# Fitting an antibody Fv to a bacterial sterol-binding protein, one side chain at a time

The target is a bacterial sterol-binding protein, possibly one domain of a longer chain. The binder is an antibody Fv, with a heavy chain (HC) and a light chain (LC). Everything below about structure or binding is inferred by computation; none of it has been observed at the bench.

Target: MATNPSDFFAAKAEQLQGASGALDGINATYQFNLSGDDGGNWVIQLSDENKEVREGEEEDAQCVISMTAEDFMAMIGGSLNPQMAFMTGKLRVKGDMGLALKLQSVLA

Starting design: VH: EVKLEESGGGLVQPGGSMKLSCVASGFTFGNYAMNWVRQSPEKGLEWVAEIGTKSNNYGTHYAESVKGRFTISRDDSKSSVYLQMNNLRPEDTGIYYCTRKQFTFFLYWGQGTLVTVSA VL: DIVLTQSPASLAVSLGQRATISCRASESLDGPLSTALNWFQQKPGQPPKLLIYSASTLNSGVPARFSGSGSGTDFSLNIHPMEEDDIAMYFCQQDFTLPLTFGGGTKLEIK

Predicted complex (target, then binder):
Amino acid sequence: MATNPSDFFAAKAEQLQGASGALDGINATYQFNLSGDDGGNWVIQLSDENKEVREGEEEDAQCVISMTAEDFMAMIGGSLNPQMAFMTGKLRVKGDMGLALKLQSVLA
Amino acid sequence: EVKLEESGGGLVQPGGSMKLSCVASGFTFGNYAMNWVRQSPEKGLEWVAEIGTKSNNYGTHYAESVKGRFTISRDDSKSSVYLQMNNLRPEDTGIYYCTRKQFTFFLYWGQGTLVTVSA
Amino acid sequence: DIVLTQSPASLAVSLGQRATISCRASESLDGPLSTALNWFQQKPGQPPKLLIYSASTLNSGVPARFSGSGSGTDFSLNIHPMEEDDIAMYFCQQDFTLPLTFGGGTKLEIK
């Protein structure tokens, strides 16, 4: 699907313009801070009325995910297990851990 | 549209060998771990093998029941994953599915190819 | 290996009623970022189709009459209201650790 984080988030933005029942009931803002080559910062803002993906930073994000761009793409592609990434420090979470539990639905 | 298409199944005698292929399209193949899962009436659904991507040095994992006899491989330039099956046993009989994970889930499955190991 | 035990093995439910299928794991499936239990539907001659992942999250395109619940070792798939299209085999599956394992399946029929 996507070869780098920029392409991934662009495709996610397009996907969210379609109906997605899996994300109904999530009212939260996720910040993704991806370091290294092809890195960047992206925000996914979710409500029942609006589902938006944008490049940048949101100081009020309730869940902030930090990892390398390389590890992010490996996680999406199934070669890096999210639980292991978290336990080994490759994926760091700031903020609401309850929202982190929904990360796979948000990114799927 | 993501598509996975298995081939190479058929009838083989115990002790024989067979190679399954799965051709993928509709996604960037090299970015996804690929898996084989088999199904039989006796054992139900059974994960068989996984091969990772370049990012984890194409790491492989096998179910204990097939370790040493089966080899999973991939050719990213052909968008294909393979399962070489050696020293086949009757209990290896089943439908073999090629699957692609999204994160940890088997989101996309092929139609399956039947392998029958019988005298 | 984590063993998944489904019950019942077979279930008949009247149209419009609730079908409930249980899955019990031999070890907890709760991880720091998800509960690693998935549900699949399989109709004759077709591959399994993902219905629910992370115990309770509906996969895209799955009707809202399907729901999943549970944590730890005890999980349920609910179908309400039951429709003819729901006649199928149902499997739970854990993706907590290798080897990935499946439940034995539950055959769901119309009463």
């Amino acid at each position: 699907m996507a070869t780098n984080p920029s392409d991934f988030f662009a495709a996610k933005a397009e996907q969210l313009q379609g109906a997605s029942g899996a994300l109904d009931g999530i009212n939260a803002t996720y910040q993704f801070n991806l370091s290294g080559d092809d890195g960047g910062n992206w925000v996914i803002q979710l409500s029942d009325e609006n589902k938006e993906v944008r490049e940048g930073e949101e100081e009020d994000a309730q869940c902030v995910i930090s990892m390398t761009a390389e590890d992010f793409m490996a996680m999406i592609g199934g070669s890096l297990n999210p639980q292991m990434a978290f336990m080994t420090g490759k994926l760091r979470v700031k903020g609401d851990m309850g929202l982190a539990l929904k990360l796979q639905s948000v990114l799927a | 549209e993501v598509k996975l298409e298995e081939s190479g199944g058929g009838l083989v005698q115990p002790g024989g060998s067979m190679k399954l292929s799965c051709v993928a399209s509709g996604f960037t193949f090299g970015n996804y771990a690929m898996n084989w899962v088999r199904q039989s009436p006796e054992k139900g659904l059974e994960w068989v093998a996984e091969i990772g991507t370049k990012s984890n040095n194409y790491g492989t994992h096998y179910a204990e029941s097939v370790k040493g006899r089966f080899t999973i491989s991939r050719d990213d330039s052909k968008s294909s994953v393979y399962l070489q099956m050696n020293n086949l046993r009757p209990e290896d009989t089943g439908i073999y599915y090629c699957t692609r994970k999204q994160f940890t889930f088997f989101l996309y499955w092929g139609q399956g190819t039947l392998v029958t190991v019988s005298a | 290996d984590i063993v998944l035990t489904q019950s019942p093995a077979s279930l008949a439910v009247s149209l419009g009623q609730r079908a409930t299928i249980s899955c019990r794991a031999s070890e907890s499936l709760d991880g720091p970022l998800s509960t690693a239990l998935n549900w699949f539907q399989q109709k004759p001659g077709q591959p399994p189709k993902l219905l629910i992942y992370s115990a309770s999250t509906l996969n895209s395109g799955v009707p809202a009459r399907f729901s999943g619940s549970g944590s730890g070792t005890d999980f349920s798939l609910n179908i309400h209201p039951m429709e003819e299209d729901d006649i199928a085999m149902y499997f739970c599956q854990q993706d907590f650790t290798l080897p990935l394992t499946f439940g034995g399946g539950t055959k769901l029929e119309i009463k």

Residues are numbered sequentially along each chain as shown, not by an antibody scheme.

The starting design sits on a largely nonpolar patch of the target, built from helix residues and the loops beside them. HC covers one side. In CDR-H1, N31 hydrogen-bonds to the backbone of target A2, while Y32 and A33 lie against G77 and G78. In CDR-H2, T53 and S55 hydrogen-bond to S79. In CDR-H3, F103 rests among M75, I76, Q104 and L107.

LC covers the other side. In CDR-L1, P32 meets Q83 and F86, and L33 is surrounded by P82, F86, L91 and A100. The framework residue Y53 lies over S105 and A108, near the target's C-terminal end. So the contact is mostly greasy, with polar groups around it, and the question for each edit is how much of that character a position needs.

## Trial 1: LC L33G

This edit is in CDR-L1. L33 packs against target P82, F86, L91 and A100, and its backbone hydrogen-bonds to Q83. Glycine removes the whole side chain.

L33G ranks far lower than the starting design, which remains the current lead. The model no longer settles on a dependable placement for the complex, so there are no new contacts to interpret. The likely reason is the loss of nonpolar bulk: glycine has nothing to offer the four residues that leucine touches.

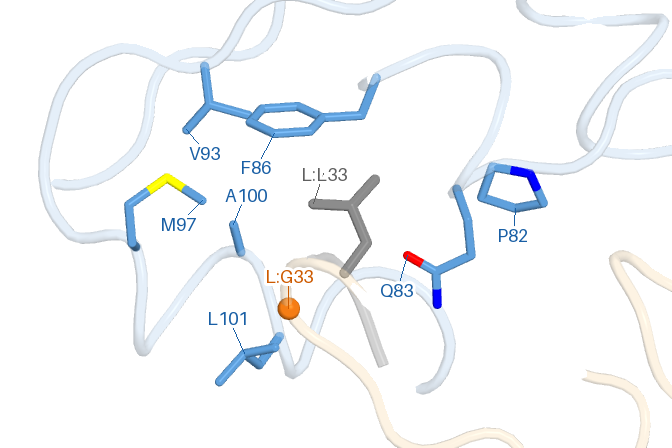
Close-up of LC L33G laid onto the earlier design's pose, near target P82, Q83, F86 and A100, with the old side chain gray, the new one orange and the target's residues blue. In every panel, a dashed line is a polar contact in that particular model; the text counts only contacts that most of the models share.

## Trial 2: HC F105A

F105 is in CDR-H3, and in the current lead it only grazes target Q104 and A108. Alanine trims the aromatic ring back to a single methyl group.

Predicted binding is weaker, and the lead stays as it was. A105 keeps only a marginal contact with Q104. Elsewhere, HC N56 now packs against S79 while HC S55 loses its hydrogen bond to that same residue. The smaller side chain probably covers less nonpolar surface here, although the original contact was so light that it doesn't fully explain the drop.

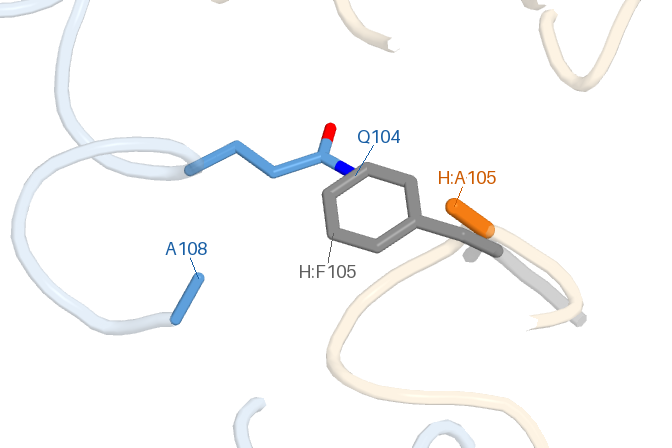
Close-up of HC F105A with target Q104 and A108.

## Trial 3: LC L33H

Back at LC position 33, leucine still has its contacts with P82, F86, L91 and A100, plus the backbone hydrogen bond to Q83. Histidine keeps some size but swaps an aliphatic side chain for a polar aromatic one.

The edit is predicted to destabilize the complex severely, and it isn't carried forward. As with glycine, the computed placement is too uncertain to supply contacts. Histidine's polarity is a plausible culprit, since the leucine sits among mostly nonpolar neighbors. Together with L33G, this suggests that bulk alone isn't enough at this position.

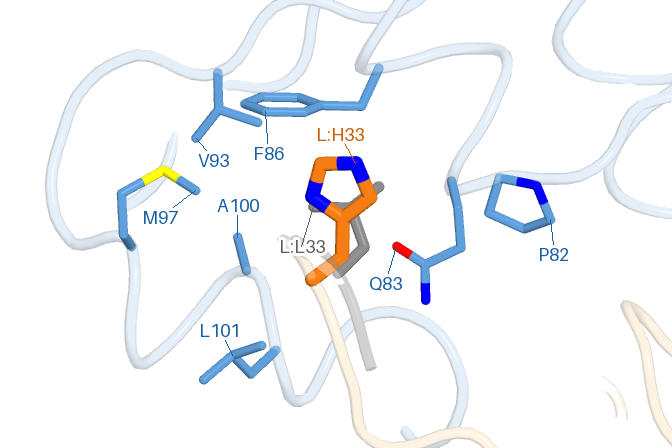
Close-up of LC L33H laid onto the earlier design's pose, near target P82, Q83, F86 and A100.

## Trial 4: HC F103H

F103, in CDR-H3, packs against target M75, I76, Q104 and L107, and it also shares a backbone-to-backbone hydrogen bond with I76. Histidine is again a ring, but a smaller and more polar one.

Predicted affinity is far lower, so F103 stays in the lead. No reliable arrangement emerges from the model, and the fate of the individual contacts can't be read. A polar ring is probably a poor match for M75, I76 and L107, all of them nonpolar.

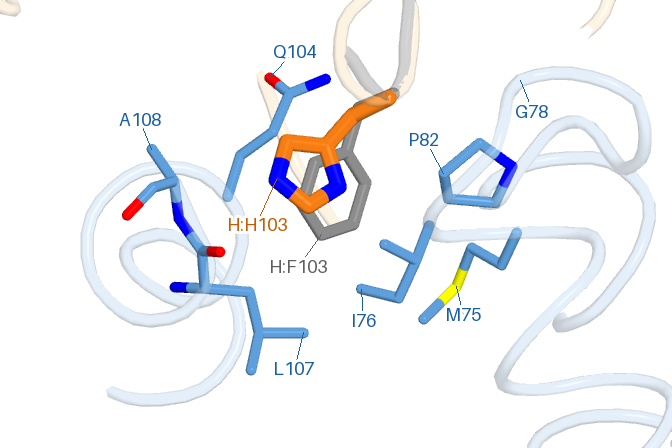
Close-up of HC F103H with target M75, I76, Q104 and L107.

## Trial 5: LC P32L

P32 is next to L33 in CDR-L1 and packs against target Q83 and F86. Leucine is also nonpolar, but it is longer and more flexible, and it lacks proline's backbone-locking ring.

This one ranks higher, and P32L becomes the current lead. L32 itself touches only F86, so its own contacts don't account for the gain. The changes nearby are mixed: L33 picks up M75 and L103 but gives up L91 and its backbone hydrogen bond to Q83, LC S34 loses its hydrogen bond to Q83, and HC F105 now packs against A108. One possible reading is that releasing proline's constraint lets the loop settle differently.

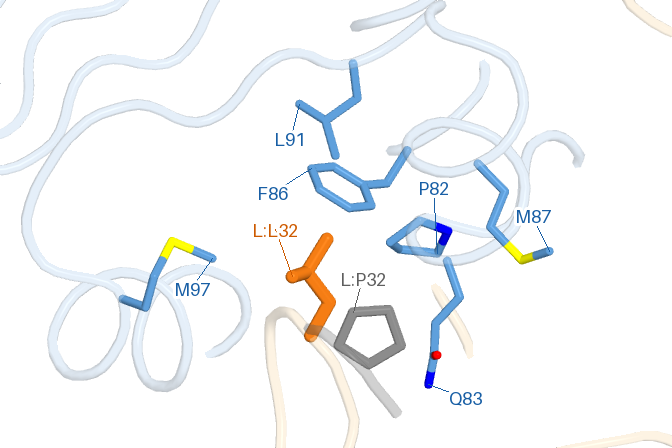
Close-up of LC P32L with target P82, Q83, F86 and L91.

## Trial 6: LC L32V

The same position changes again, now starting from leucine, which packs against F86 alone. Valine stays nonpolar but is shorter and branches close to the backbone.

L32V is predicted to stabilize the complex by a large margin over the P32L design, and it becomes the current lead. V32 packs against both P82 and F86, and its backbone hydrogen-bonds to Q83. L33 regains L91, and the backbone of LC F96 gains a hydrogen bond to N81, while HC S55 loses its bond to S79. A compact nonpolar side chain seems to suit this spot better than a longer one.

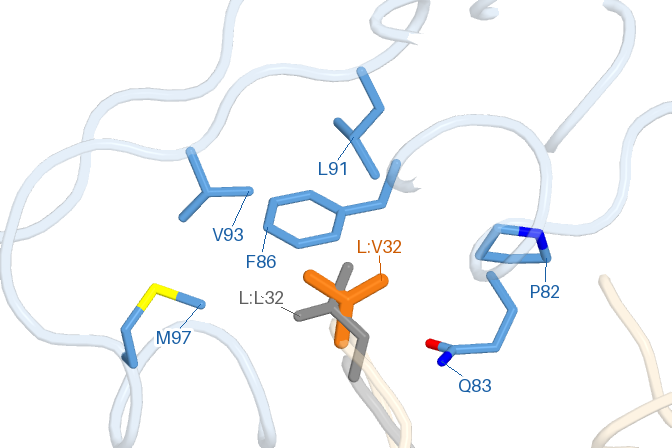
Close-up of LC L32V with target P82, Q83, F86 and L91.

## Trial 7: LC Y53R

Y53 is a light-chain framework residue, outside the CDRs, yet it packs against target S105 and A108. Arginine is long, flexible and positively charged.

The edit is expected to hurt binding, and Y53 is kept. R53 has only glancing contact with Q104, S105 and A108. The likely cost is the exchange of a broad aromatic surface for a charged chain with no acidic partner among the residues it reaches.

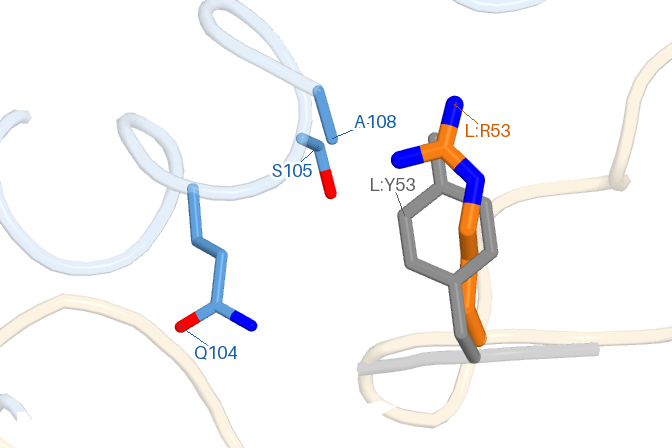
Close-up of LC Y53R with target Q104, S105 and A108.

## Trial 8: LC Y53L

Here the tyrosine that covers S105 and A108 gives way to leucine, which is uncharged and nonpolar but has no ring.

The variant ranks lower than the lead, which is unchanged. L53 still packs against S105 but no longer against A108. Other contacts shift both ways: HC S55 regains its hydrogen bond to S79 and HC F105 packs against Q104, while HC A33 loses its packing on S79 and LC F96 loses its backbone hydrogen bond to N81. Leucine's smaller surface is a reasonable explanation for the lost A108 contact.

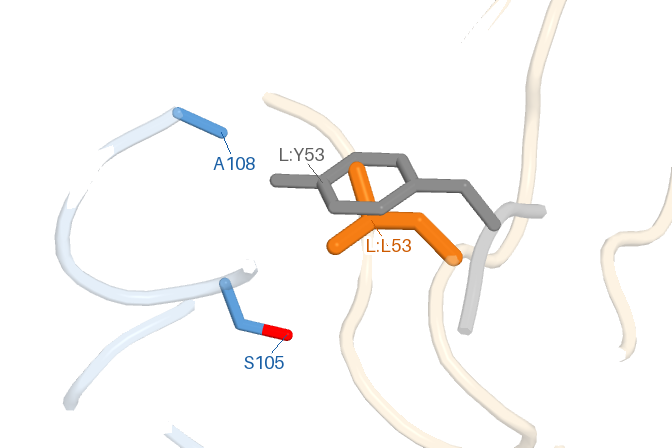
Close-up of LC Y53L with target S105 and A108.

## Trial 9: LC F96W

F96 is in CDR-L3. In the current lead it packs against target Q83, and its backbone hydrogen-bonds to N81. Tryptophan keeps the aromatic character and adds size.

Predicted binding is much weaker, and F96 stays. W96 still packs against Q83, but the backbone hydrogen bond to N81 is gone. In CDR-L1, V32 loses P82 and L33 loses M75; on the heavy chain, A33 loses S79, while T28 gains packing on T3 and S55 a hydrogen bond to S79. The larger ring system may simply need more room than this site gives it.

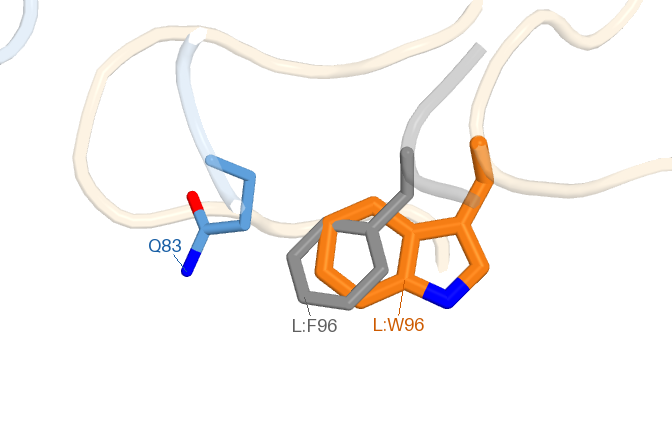
Close-up of LC F96W with target Q83.

## Trial 10: HC F103L

In the current lead, F103 packs against M75, I76, P82, Q104 and L107 and keeps its backbone pairing with I76. Leucine preserves the nonpolar character but drops the ring.

The two designs rank about level, so the lead is retained. L103 keeps the backbone hydrogen bond and packs against I76, L107 and A108. HC F105 gains Q104, whereas LC S34 loses its hydrogen bond to Q104. Leucine's nonpolar character probably preserves enough of the packing, in contrast to histidine in the starting design.

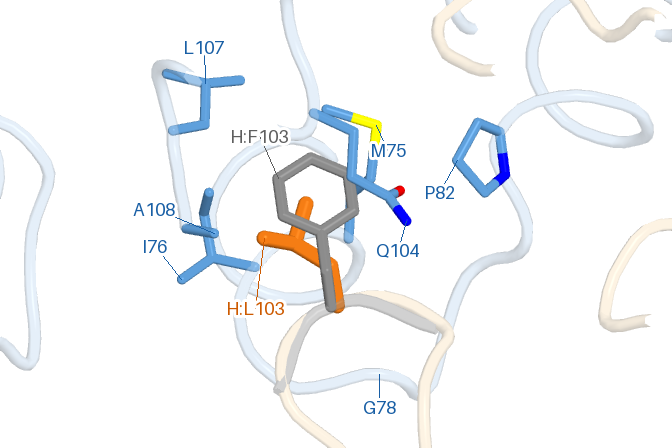
Close-up of HC F103L with target M75, I76, Q104, L107 and A108.

## Trial 11: LC Y53I

Y53, still packed on S105 and A108, is now replaced by isoleucine, a branched nonpolar residue.

Predicted affinity is lower, and the edit is dropped. I53 makes only faint contact with S105 and A108. New heavy-chain contacts appear, with T28 packing on T3 and S55 hydrogen-bonding to S79, but they evidently don't compensate in the prediction. As with leucine, losing the broad aromatic face is the probable cause.

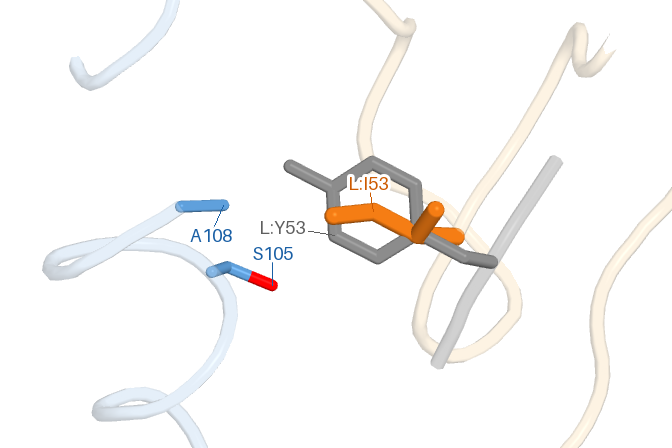
Close-up of LC Y53I with target S105 and A108.

## Trial 12: HC F105L

F105 in CDR-H3 packs against A108 in the current lead. Leucine is a milder change than alanine, keeping a fair amount of nonpolar bulk.

The edit is predicted to destabilize the complex, and F105 remains. L105 packs against Q104 instead of A108. That trades a nonpolar neighbor for a polar one, which may be part of the penalty.

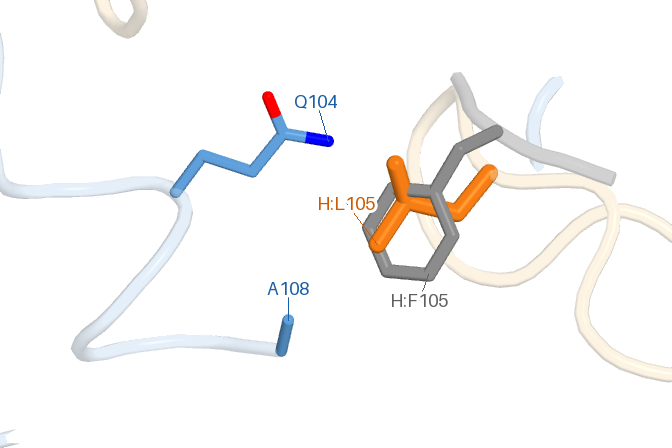
Close-up of HC F105L with target Q104 and A108.

## Trial 13: HC Y32F

Y32 is in CDR-H1 and packs against target M1 and G77. Phenylalanine differs only by lacking the hydroxyl group.

There is essentially no change in predicted binding, and the lead keeps its tyrosine. F32 packs against the same two residues. The ring probably does the work here, with the hydroxyl adding little.

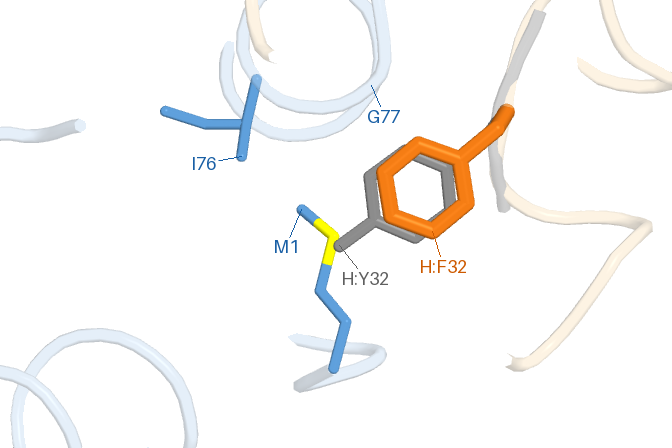
Close-up of HC Y32F with target M1, I76 and G77.

## Trial 14: HC F103I

F103 has the same neighbors as before: M75, I76, P82, Q104 and L107. Isoleucine is another ringless nonpolar replacement, this time branched near the backbone.

It ranks on par with the lead, which isn't replaced. I103 keeps M75, I76, Q104, L107 and the backbone hydrogen bond to I76, swapping P82 for A108. Around it, HC K101 hydrogen-bonds to the backbone of G78, HC Q102 packs against A108 and HC F105 against Q104, while LC S34 loses its hydrogen bond to Q104. Nonpolar bulk again appears to be enough without aromaticity.

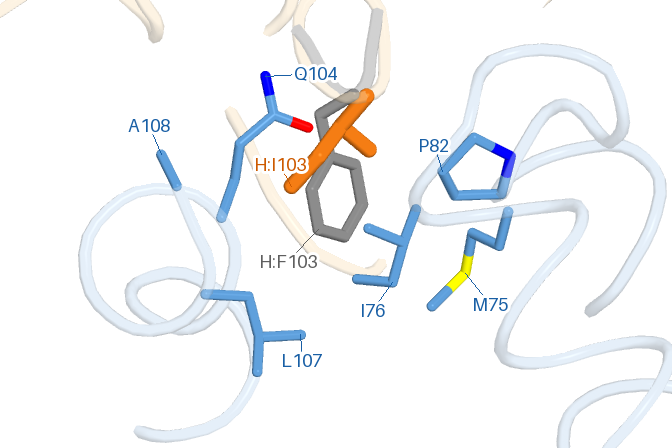
Close-up of HC F103I with target M75, I76, P82, Q104, L107 and A108.

## Trial 15: HC F27P

F27 is at the start of CDR-H1 and has no lasting contact with the target. Proline is smaller and stiffens the backbone.

Predicted binding stays about the same, and F27 is kept. P27 merely brushes M1. With so little contact before or after, a neutral result is unsurprising.

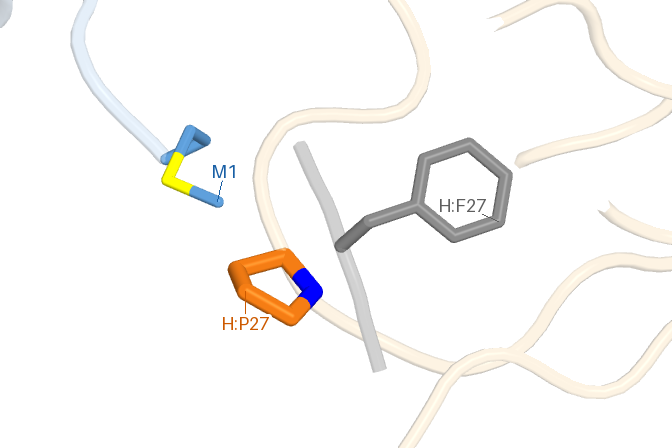
Close-up of HC F27P with target M1.

## The design that comes out on top

The best design overall is the one carrying LC V32, reached by way of P32L and then L32V. It differs from the start at that single position and ranks far higher in the predictions.

Final design: VH: EVKLEESGGGLVQPGGSMKLSCVASGFTFGNYAMNWVRQSPEKGLEWVAEIGTKSNNYGTHYAESVKGRFTISRDDSKSSVYLQMNNLRPEDTGIYYCTRKQFTFFLYWGQGTLVTVSA VL: DIVLTQSPASLAVSLGQRATISCRASESLDGVLSTALNWFQQKPGQPPKLLIYSASTLNSGVPARFSGSGSGTDFSLNIHPMEEDDIAMYFCQQDFTLPLTFGGGTKLEIK

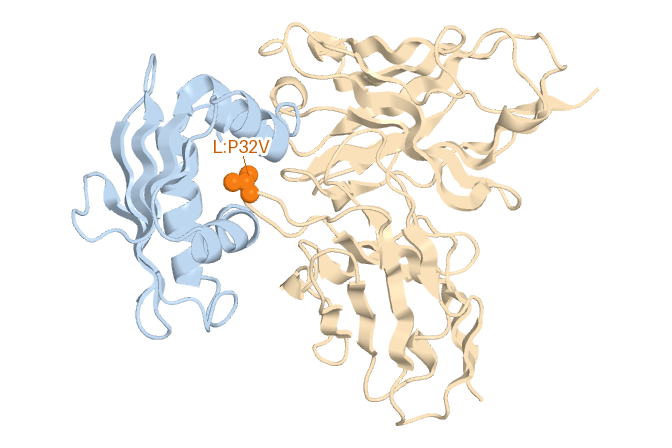
The whole final complex, with the target pale blue, the binder pale orange and the side chain that differs from the start shown as orange spheres.

## What this target wants from a binder

The predictions favor a nonpolar core with well-fitted edges. At LC 32, facing P82 and F86, valine ranks above leucine and leucine above proline, so a compact, nonpolar residue without proline's constraint looks best. Next to it, LC 33 favors leucine among M75, P82, L91 and L103; glycine and histidine both fare very badly, though they were tried only in the starting design.

HC 103 needs nonpolar bulk against M75, I76 and L107. Phenylalanine, leucine and isoleucine are nearly interchangeable there, while histidine, tested only in the starting design, is strongly disfavored. HC 105 is pickier: phenylalanine outranks both alanine and leucine, even though its contacts are modest.

Aromatic residues also matter at the edges. LC Y53 outranks arginine, leucine and isoleucine over S105 and A108, and LC F96 is far better than tryptophan beside Q83, so an aromatic ring there shouldn't be enlarged. HC 32 accepts tyrosine or phenylalanine against M1 and G77, and HC 27 tolerates proline, having little contact to lose.

What to avoid, then, is polarity or missing bulk at the core positions, charge at LC 53, and extra size at LC 96. Polar contacts with A2, Q83, S79 and Q104 accompany the best design, but no edit tested the side chains making them, so their individual worth remains open.